# Designing a minibinder for L-threonylcarbamoyladenylate synthase

The target is L-threonylcarbamoyladenylate synthase from Francisellaceae.

Target sequence: MLTSKIDEIIKDLKENKIVAIPTDTIYGFSCLINESAIKSILSLKRREPSKGLIIISSNPKHLANFIKLEILSKAQLDKIFSETLEPTTWIVPAKNTETWLTGGKDTIAVRLTNNETIEKITSNLSQAIISTSANLSGNESLSTTSMIDSAFPNIKILETNKTLNTKPSKIIDIIKNIQIR

Starting binder: RREERRERIFEQLDRFLDRLWDSERGRKLRREYKSRQEFYETVRAYMLRPIDRMSLEELEREIEREFLEQ

Structure prediction before any mutation:
């Protein structure tokens, strides 16, 4: 269901529902960070292996809550929390290793963004949210709100008049210092 | 350079952060953070972007707003 009202998106998120929102890259599915919400979003992506769930916020404090900060150098922290030329997702040591959150790994993916939609949502919620790509099985990308609405009629979709970057974010492992994507 | 300026400002904030952590208001911080070091690292992460745009006094007020008044 399409909406132009961000308050409707925030309401659905507070009700522990999955929403589709524009991000600093492409449209993504989002939910709150809890076991039932994350299980629901992973179930949605069953046919295509998830590229991983990303914890996204405009506030570094929200992301720091999920990062095992004490094992990172000052230089590594500065990379994760500095502005980047391109949207960048960091694979970082996880502070909280609950299986439903990390899938049995000791790392987690985080993204700090100044995207206006994410800023409004995360500021209202006072917390980070989950983000993943809005795609179907295979390599098909859902590039329009019409395609997303057709594929997922029960998910509320935030419309935007802004041009989105169609390229996915970079993914960099901070410990290994390698670019994965 | 930019890195050196940032480190000088973080050093100047050091006394302020010690006062906050040790204060009665700092009880909230000591409950929320595992250690003083974790609090300082979180402040560093939060301040990295605004530190280039704010005076020391503005940074201190911003820390109080974000970490104590939320």
């Amino acid at each position: 269901m399409l909406t132009s009202k961000i308050d409707e998106i925030i309401k659905d998120l507070k009700e522990n529902k999955i929403v589709a929102i524009p991000t600093d890259t492409i449209y993504g599915f989002s939910c709150l960070i809890n076991e039932s919400a994350i299980k629901s979003i992973l179930s949605l992506k069953r046919r295509e292996p998830s590229k991983g769930l990303i914890i996204i916020s405009s506030n570094p404090k929200h992301l720091a809550n999920f990062i095992k900060l004490e094992i990172l150098s000052k230089a590594q922290l500065d990379k994760i929390f500095s502005e980047t030329l391109e949207p960048t997702t960091w694979i970082v040591p996880a502070k909280n290793t609950e299986t439903w959150l990390t899938g049995g790994k000791d790392t987690i993916a985080v993204r700090l963004t100044n995207n206006e939609t994410i800023e409004k949502i995360t500021s209202n919620l006072s917390q980070a949210i989950i983000s993943t790509s809005a795609n179907l099985s295979g390599n098909e990308s859902l590039s329009t709100t019409s395609m997303i609405d057709s594929a997922f009629p029960n998910i509320k979709i935030l419309e935007t008049n802004k041009t989105l970057n169609t390229k996915p974010s970079k993914i960099i492992d901070i410990i290994k210092n390698i670019q994965i994507r | 350079r930019r890195e050196e300026r940032r480190e000088r400002i973080f050093e100047q904030l050091d006394r302020f952060l010690d006062r906050l952590w040790d204060s009665e208001r700092g009880r909230k911080l000591r409950r929320e953070y595992k250690s003083r070091q974790e609090f300082y690292e979180t402040v560093r992460a939060y301040m990295l972007r605004p530190i280039d745009r704010m005076s020391l006094e503005e940074l201190e007020r911003e820390i109080e707003r974000e970490f104590l008044e939320q």

All structures and binding outcomes here are computed, and none has been measured.

## Round 1: Tyr46His

Consider Tyr46His, which is predicted to worsen binding greatly. Tyr46, on the binder's third helix, packs against target Asn59. With histidine, no reliable bound arrangement emerges, so the smaller, more polar ring may be a poor substitute for that packing surface.

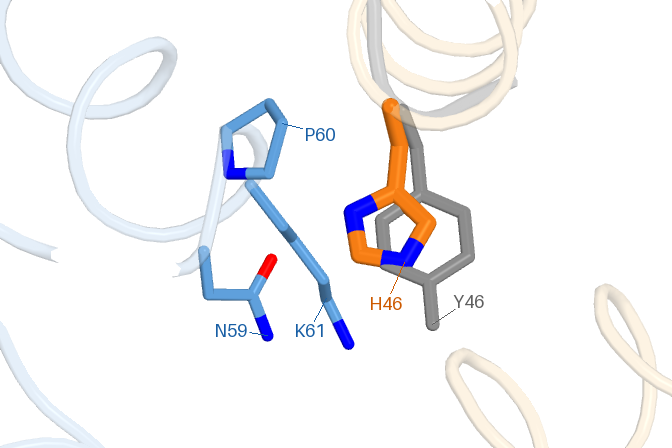
Tyr46His overlaid on the parent's pose near Asn59, Pro60 and Lys61, with the old side chain gray, the new one orange and target residues blue. The close-ups each come from a single predicted structure, whose polar contacts are dashed; the discussion ignores those that don't recur across predictions.

## Round 2: Leu17Ala

Leu17Ala hurts predicted binding. Neither side chain at this first-helix position makes steady contact with the target, yet binder Arg49 loses its hydrogen bond to the backbone of target Ser82. Perhaps the leucine supports the binder's own fold.

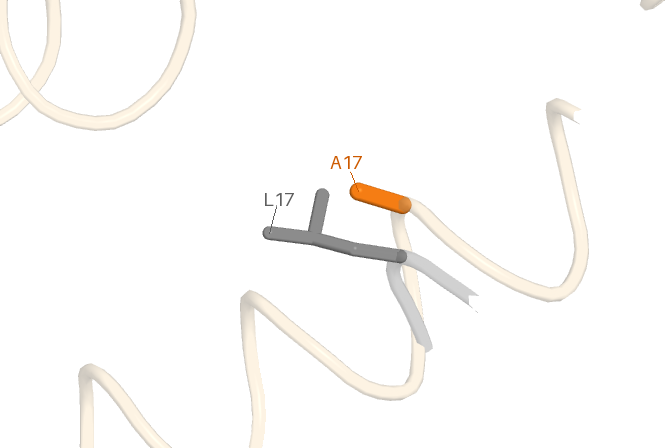
Leu17Ala, with no target residue close enough to draw.

## Round 3: Phe39Leu

The predicted call on Phe39Leu is much stronger binding, making this the new parent. Position 39, in the third helix, has no lasting target contact either way, but binder Arg44 gains packing against target Leu77. The smaller side chain may let the helix settle better, though the contacts hardly explain so large a gain.

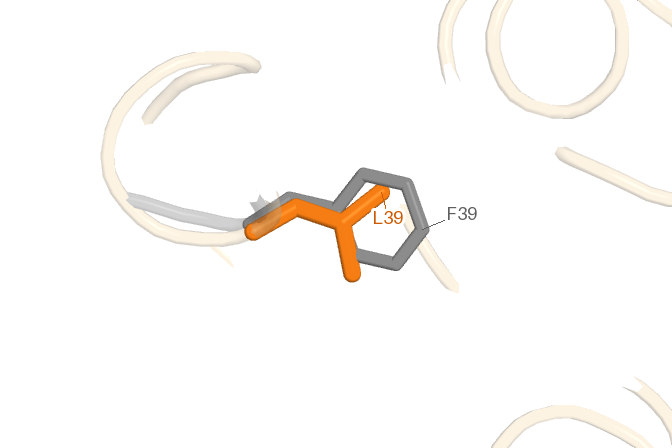
Phe39Leu, with no target residue within drawing range.

## Round 4: Arg49Ile

For modelled binding, Arg49Ile is highly detrimental. Arg49, in the third helix, hydrogen-bonds to the backbone of target Phe81 and Ser82 and packs against Glu83 and Leu112. Isoleucine's side chain cannot make those bonds, which may matter in this parent, but the variant's placement is too uncertain to tell.

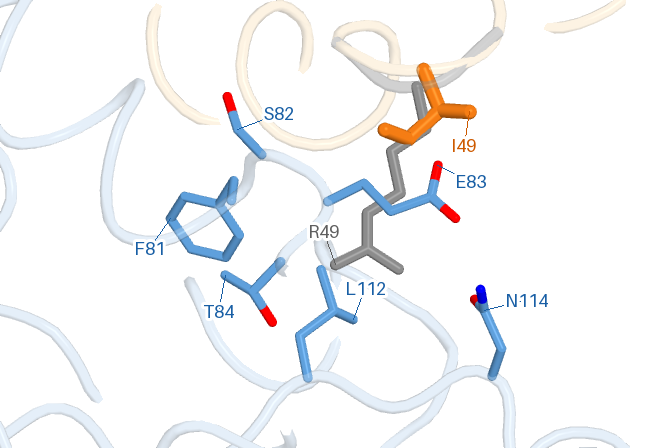
Arg49Ile overlaid on the parent's pose near target Phe81, Ser82, Glu83, Leu112 and Asn114.

## Round 5: Leu48Val

Take Leu48Val, which is expected to improve binding and joins Leu39 in the parent. Leucine at this third-helix position packs against target Asp78 and Phe81. Valine keeps both and adds Ser82, which binder Arg49 now also packs against, although binder Thr42 loses touch with target Lys61. A shorter hydrophobic side chain plausibly lets this end of the helix sit closer.

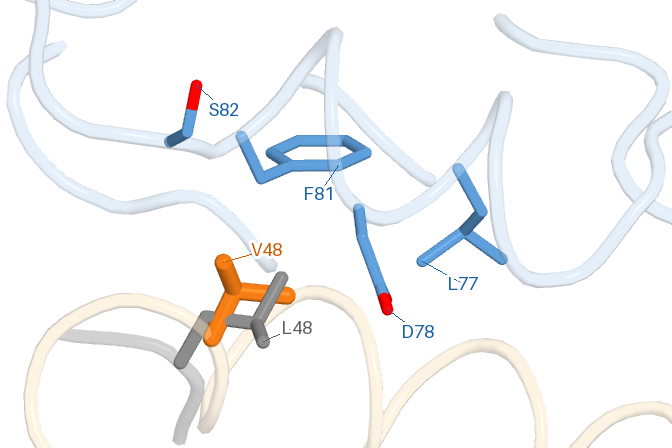
Leu48Val beside target Leu77, Asp78, Phe81 and Ser82.

## Round 6: Phe67Pro

Phe67Pro badly hurts computed binding. Phe67, in the fourth helix, rests against target Lys61, and the proline variant finds no convincing position on the target. Proline removes the aromatic face and lacks the backbone NH a helix needs, so either could be responsible.

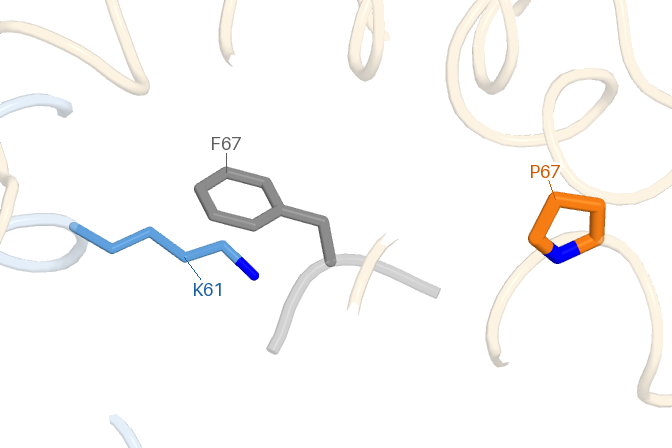
Phe67Pro overlaid on the parent's pose beside target Lys61.

## Round 7: Glu7Thr and Ala45Ser

For Glu7Thr with Ala45Ser, the prediction is sharply reduced binding. In the parent, first-helix Glu7 lies near the similarly charged target Asp78, while third-helix Ala45 packs against target Phe81. The variant has no dependable bound structure. A hydroxyl may be unwelcome against Phe81, but the two replacements cannot be separated.

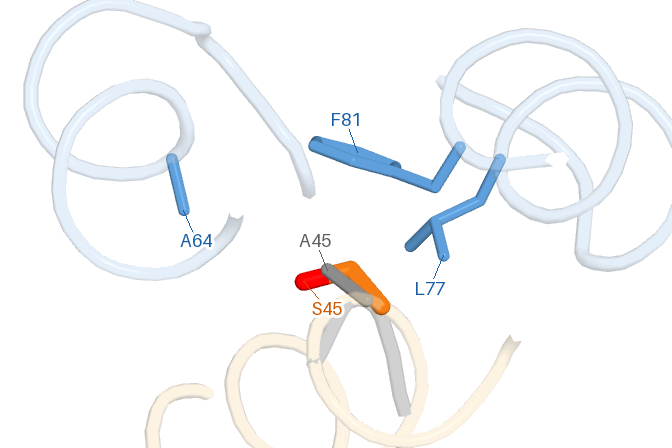
Ala45Ser overlaid on the parent's pose near target Ala64, Leu77 and Phe81.

## Round 8: Ala45Trp

Ala45Trp is very damaging to predicted binding. The small methyl group against target Phe81 becomes a bulky double ring, and the complex can no longer be modelled with confidence. Tryptophan is hydrophobic too, so lack of room is the likely problem.

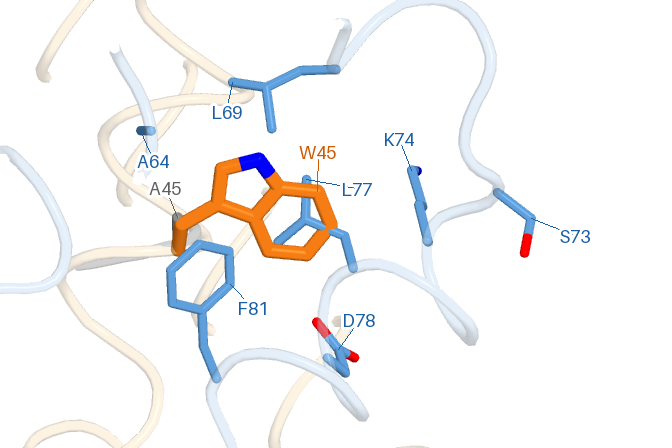
Ala45Trp overlaid on the parent's pose amid target Ala64, Leu69, Leu77 and Phe81.

## Round 9: Arg49Ile

Consider Arg49Ile again, now alongside Val48, where it leaves predicted binding about the same. It is not kept. Isoleucine still packs against target Ser82 and Glu83, but gives up Leu112 and the hydrogen bonds to Asn114 and the Phe81 and Ser82 backbone. Binder Arg6 gains a salt bridge with target Asp78, which may compensate. The contrast with round 4 suggests that the need for Arg49 depends on its neighbor.

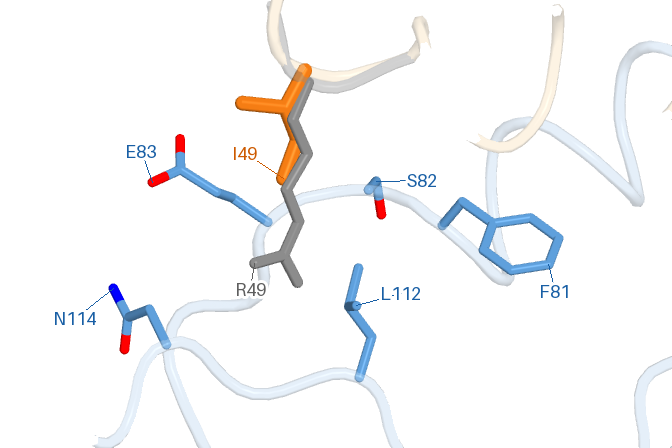
Arg49Ile beside target Phe81, Ser82, Glu83, Leu112 and Asn114.

## Round 10: Tyr33Trp

When modelled, Tyr33Trp hurts binding. Tyr33, in a binder loop, only grazes target Lys61. Tryptophan makes no steady contact, while binder Thr42 regains its packing on Lys61. These small shifts don't explain the decline.

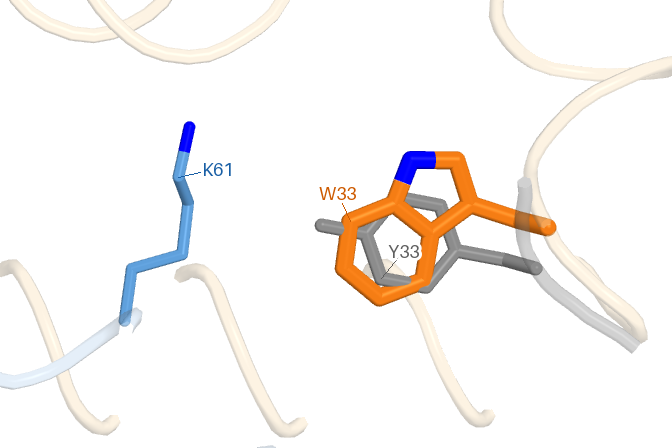
Tyr33Trp near target Lys61.

## Round 11: Ala45Glu

The computed verdict on Ala45Glu is far weaker binding. Alanine's contact with target Phe81 gives way to a complex with no trustworthy arrangement. Glutamate is both larger and charged, which probably suits this snug, nonpolar spot poorly.

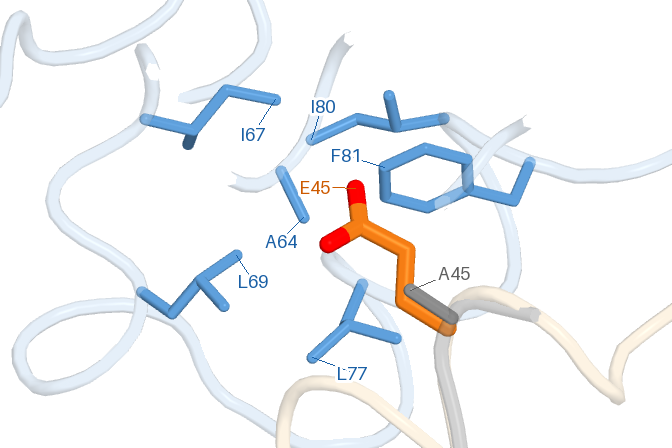
Ala45Glu overlaid on the parent's pose amid target Ala64, Leu69, Leu77 and Phe81.

## Round 12: Arg53Lys and Glu66Gln

Together, Arg53Lys and Glu66Gln are strongly detrimental to predicted binding. At binder loop position 53, lysine preserves the salt bridge with target Glu83. Fourth-helix Glu66 hydrogen-bonds to target Asn59 and holds Lys61 through packing, a salt bridge and a backbone hydrogen bond. Neutral glutamine retains only that backbone bond. This makes position 66 the likelier cause, though the pair doesn't isolate it.

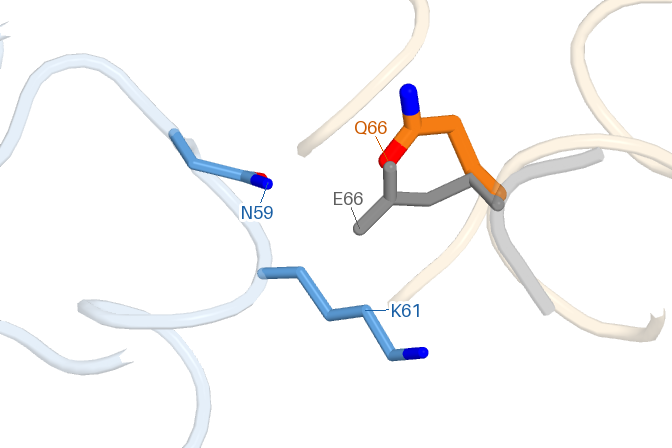
Glu66Gln beside target Asn59 and Lys61.

## Round 13: Ala45Phe and Phe67His

Take Ala45Phe with Phe67His, which is expected to weaken binding severely. The original residues pack against target Phe81 and Lys61 respectively, and the variant cannot be placed reliably. Crowding at 45 would fit the tryptophan result, but a more polar ring at 67 could also contribute.

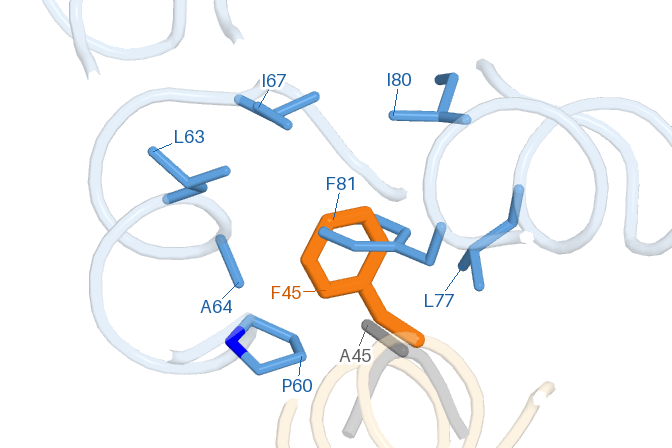
Ala45Phe overlaid on the parent's pose near target Pro60, Ala64, Leu77 and Phe81.

## Round 14: Met47Leu and Leu68Ile

Met47Leu with Leu68Ile neither helps nor hurts predicted binding appreciably, so the parent stays. These positions, in the third and fourth helices, have no steady target contacts before or after. Both swaps preserve hydrophobic character and rough size, which may be all that is needed there.

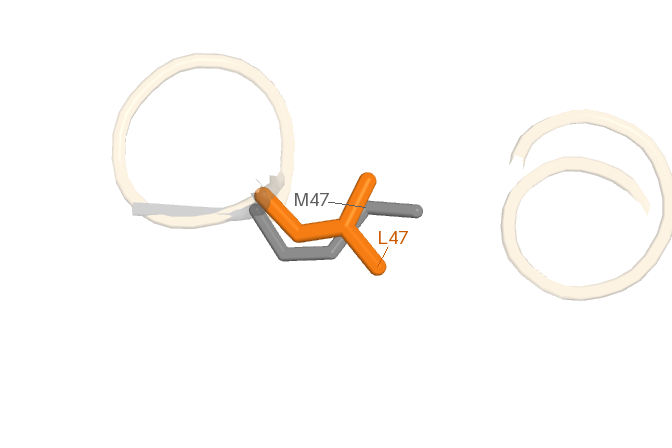
Met47Leu, with no target residue near enough to show.

## Round 15: Glu66Asp

The predicted call on Glu66Asp is greatly reduced binding. Aspartate keeps the negative charge but is one carbon shorter, and no credible bound structure results. Glutamate's reach probably matters for engaging target Asn59 and Lys61 together, so charge alone seems insufficient.

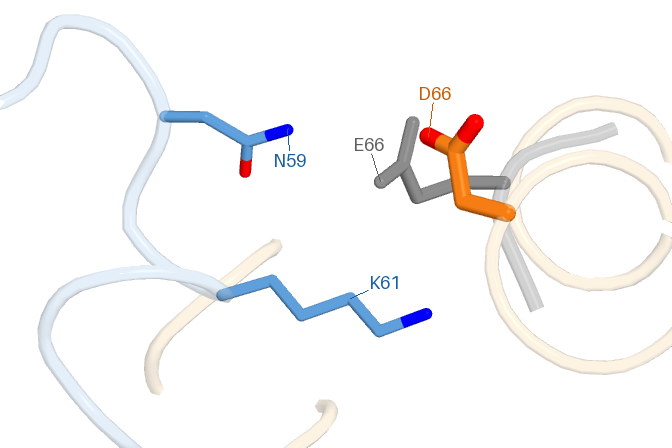
Glu66Asp overlaid on the parent's pose beside target Asn59 and Lys61.

## Round 16: Glu41Gln

For computed binding, Glu41Gln is roughly neutral, and it is not carried forward. Third-helix Glu41 packs against target Leu69. Glutamine keeps that contact, hydrogen-bonds to the Leu69 backbone and reaches Leu77, while binder Thr42 again meets target Lys61. Extra contacts need not mean a net gain, perhaps because an amide is still polar for a spot between leucines.

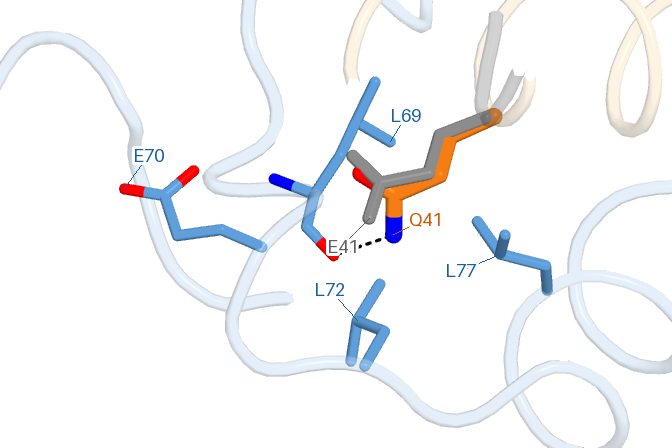
Glu41Gln beside target Leu69, Glu70, Leu72 and Leu77.

## Round 17: Gln12Arg and Glu41Leu

Consider Gln12Arg with Glu41Leu, which is predicted to improve binding, so both enter the parent. First-helix position 12 makes no steady target contact with either residue. Leu41 extends the packing from target Leu69 to Glu70 and Leu77, and binder Glu7 gains a salt bridge with target Lys74. A hydrophobic side chain among leucines is an appealing explanation, but Arg12 could contribute indirectly.

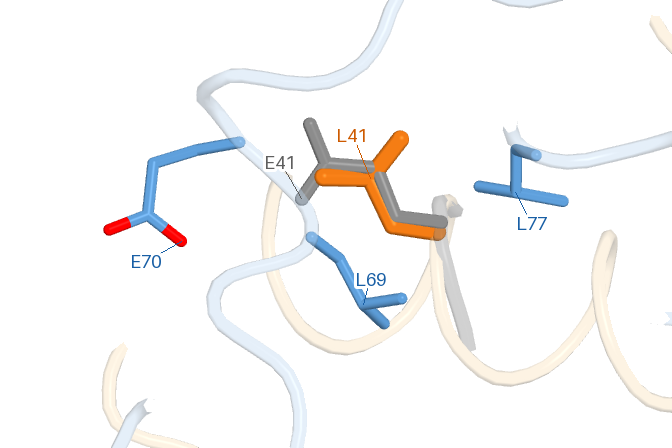
Glu41Leu beside target Leu69, Glu70 and Leu77.

## Round 18: Arg49Glu

Arg49Glu hurts modelled binding heavily. Arginine's network with target Phe81, Ser82, Leu112 and Asn114 disappears. Glutamate packs against target Glu83 and hydrogen-bonds to its backbone, but brings two negative charges together. Binder Leu41 and Arg44 both lose target Leu77, and neither a new salt bridge from binder Arg6 to target Asp78 nor relief of the Glu7 repulsion there makes up the loss. Since uncharged isoleucine is tolerated alongside Val48, repulsion from Glu83 is a plausible cause.

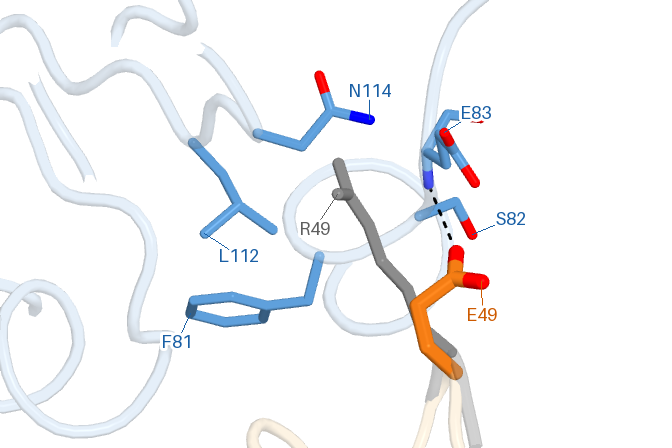
Arg49Glu beside target Phe81, Ser82, Glu83, Leu112 and Asn114.

## What the target wants

The best design comes from round 17 and carries Gln12Arg, Phe39Leu, Glu41Leu and Leu48Val. It is predicted to bind far better than the starting binder, with a confidently modelled interface.

Final binder: RREERRERIFERLDRFLDRLWDSERGRKLRREYKSRQELYLTVRAYMVRPIDRMSLEELEREIEREFLEQ

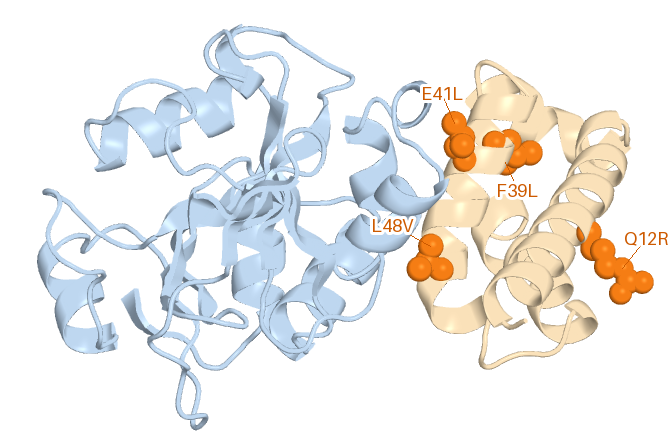
The final complex, with the target pale blue, the binder pale orange and side chains that differ from the start as orange spheres.

The predictions favor compact hydrophobic side chains along the binder's third helix: alanine at 45 against target Phe81, valine at 48 beside it and, tested only together with Arg12, leucine at 41 against target Leu69 and Leu77. Away from direct contact, they favor leucine at both 17 and 39.

Around target Asn59 and Lys61, they favor a full-length glutamate at binder position 66, with Tyr46 and Phe67 supplying aromatic packing. Near target Glu83, Arg49 is the safest choice, although isoleucine is tolerated with Val48. Salt bridges from binder Glu7, Glu38, Arg44 and Arg53 to target Lys74, Lys95, Asp78 and Glu83, respectively, complete the modelled interface, though none is tested alone.

The predictions argue against bulk or charge at 45, negative charge at 49, a shorter acid at 66, histidine at 46, proline at 67 and tryptophan at 33.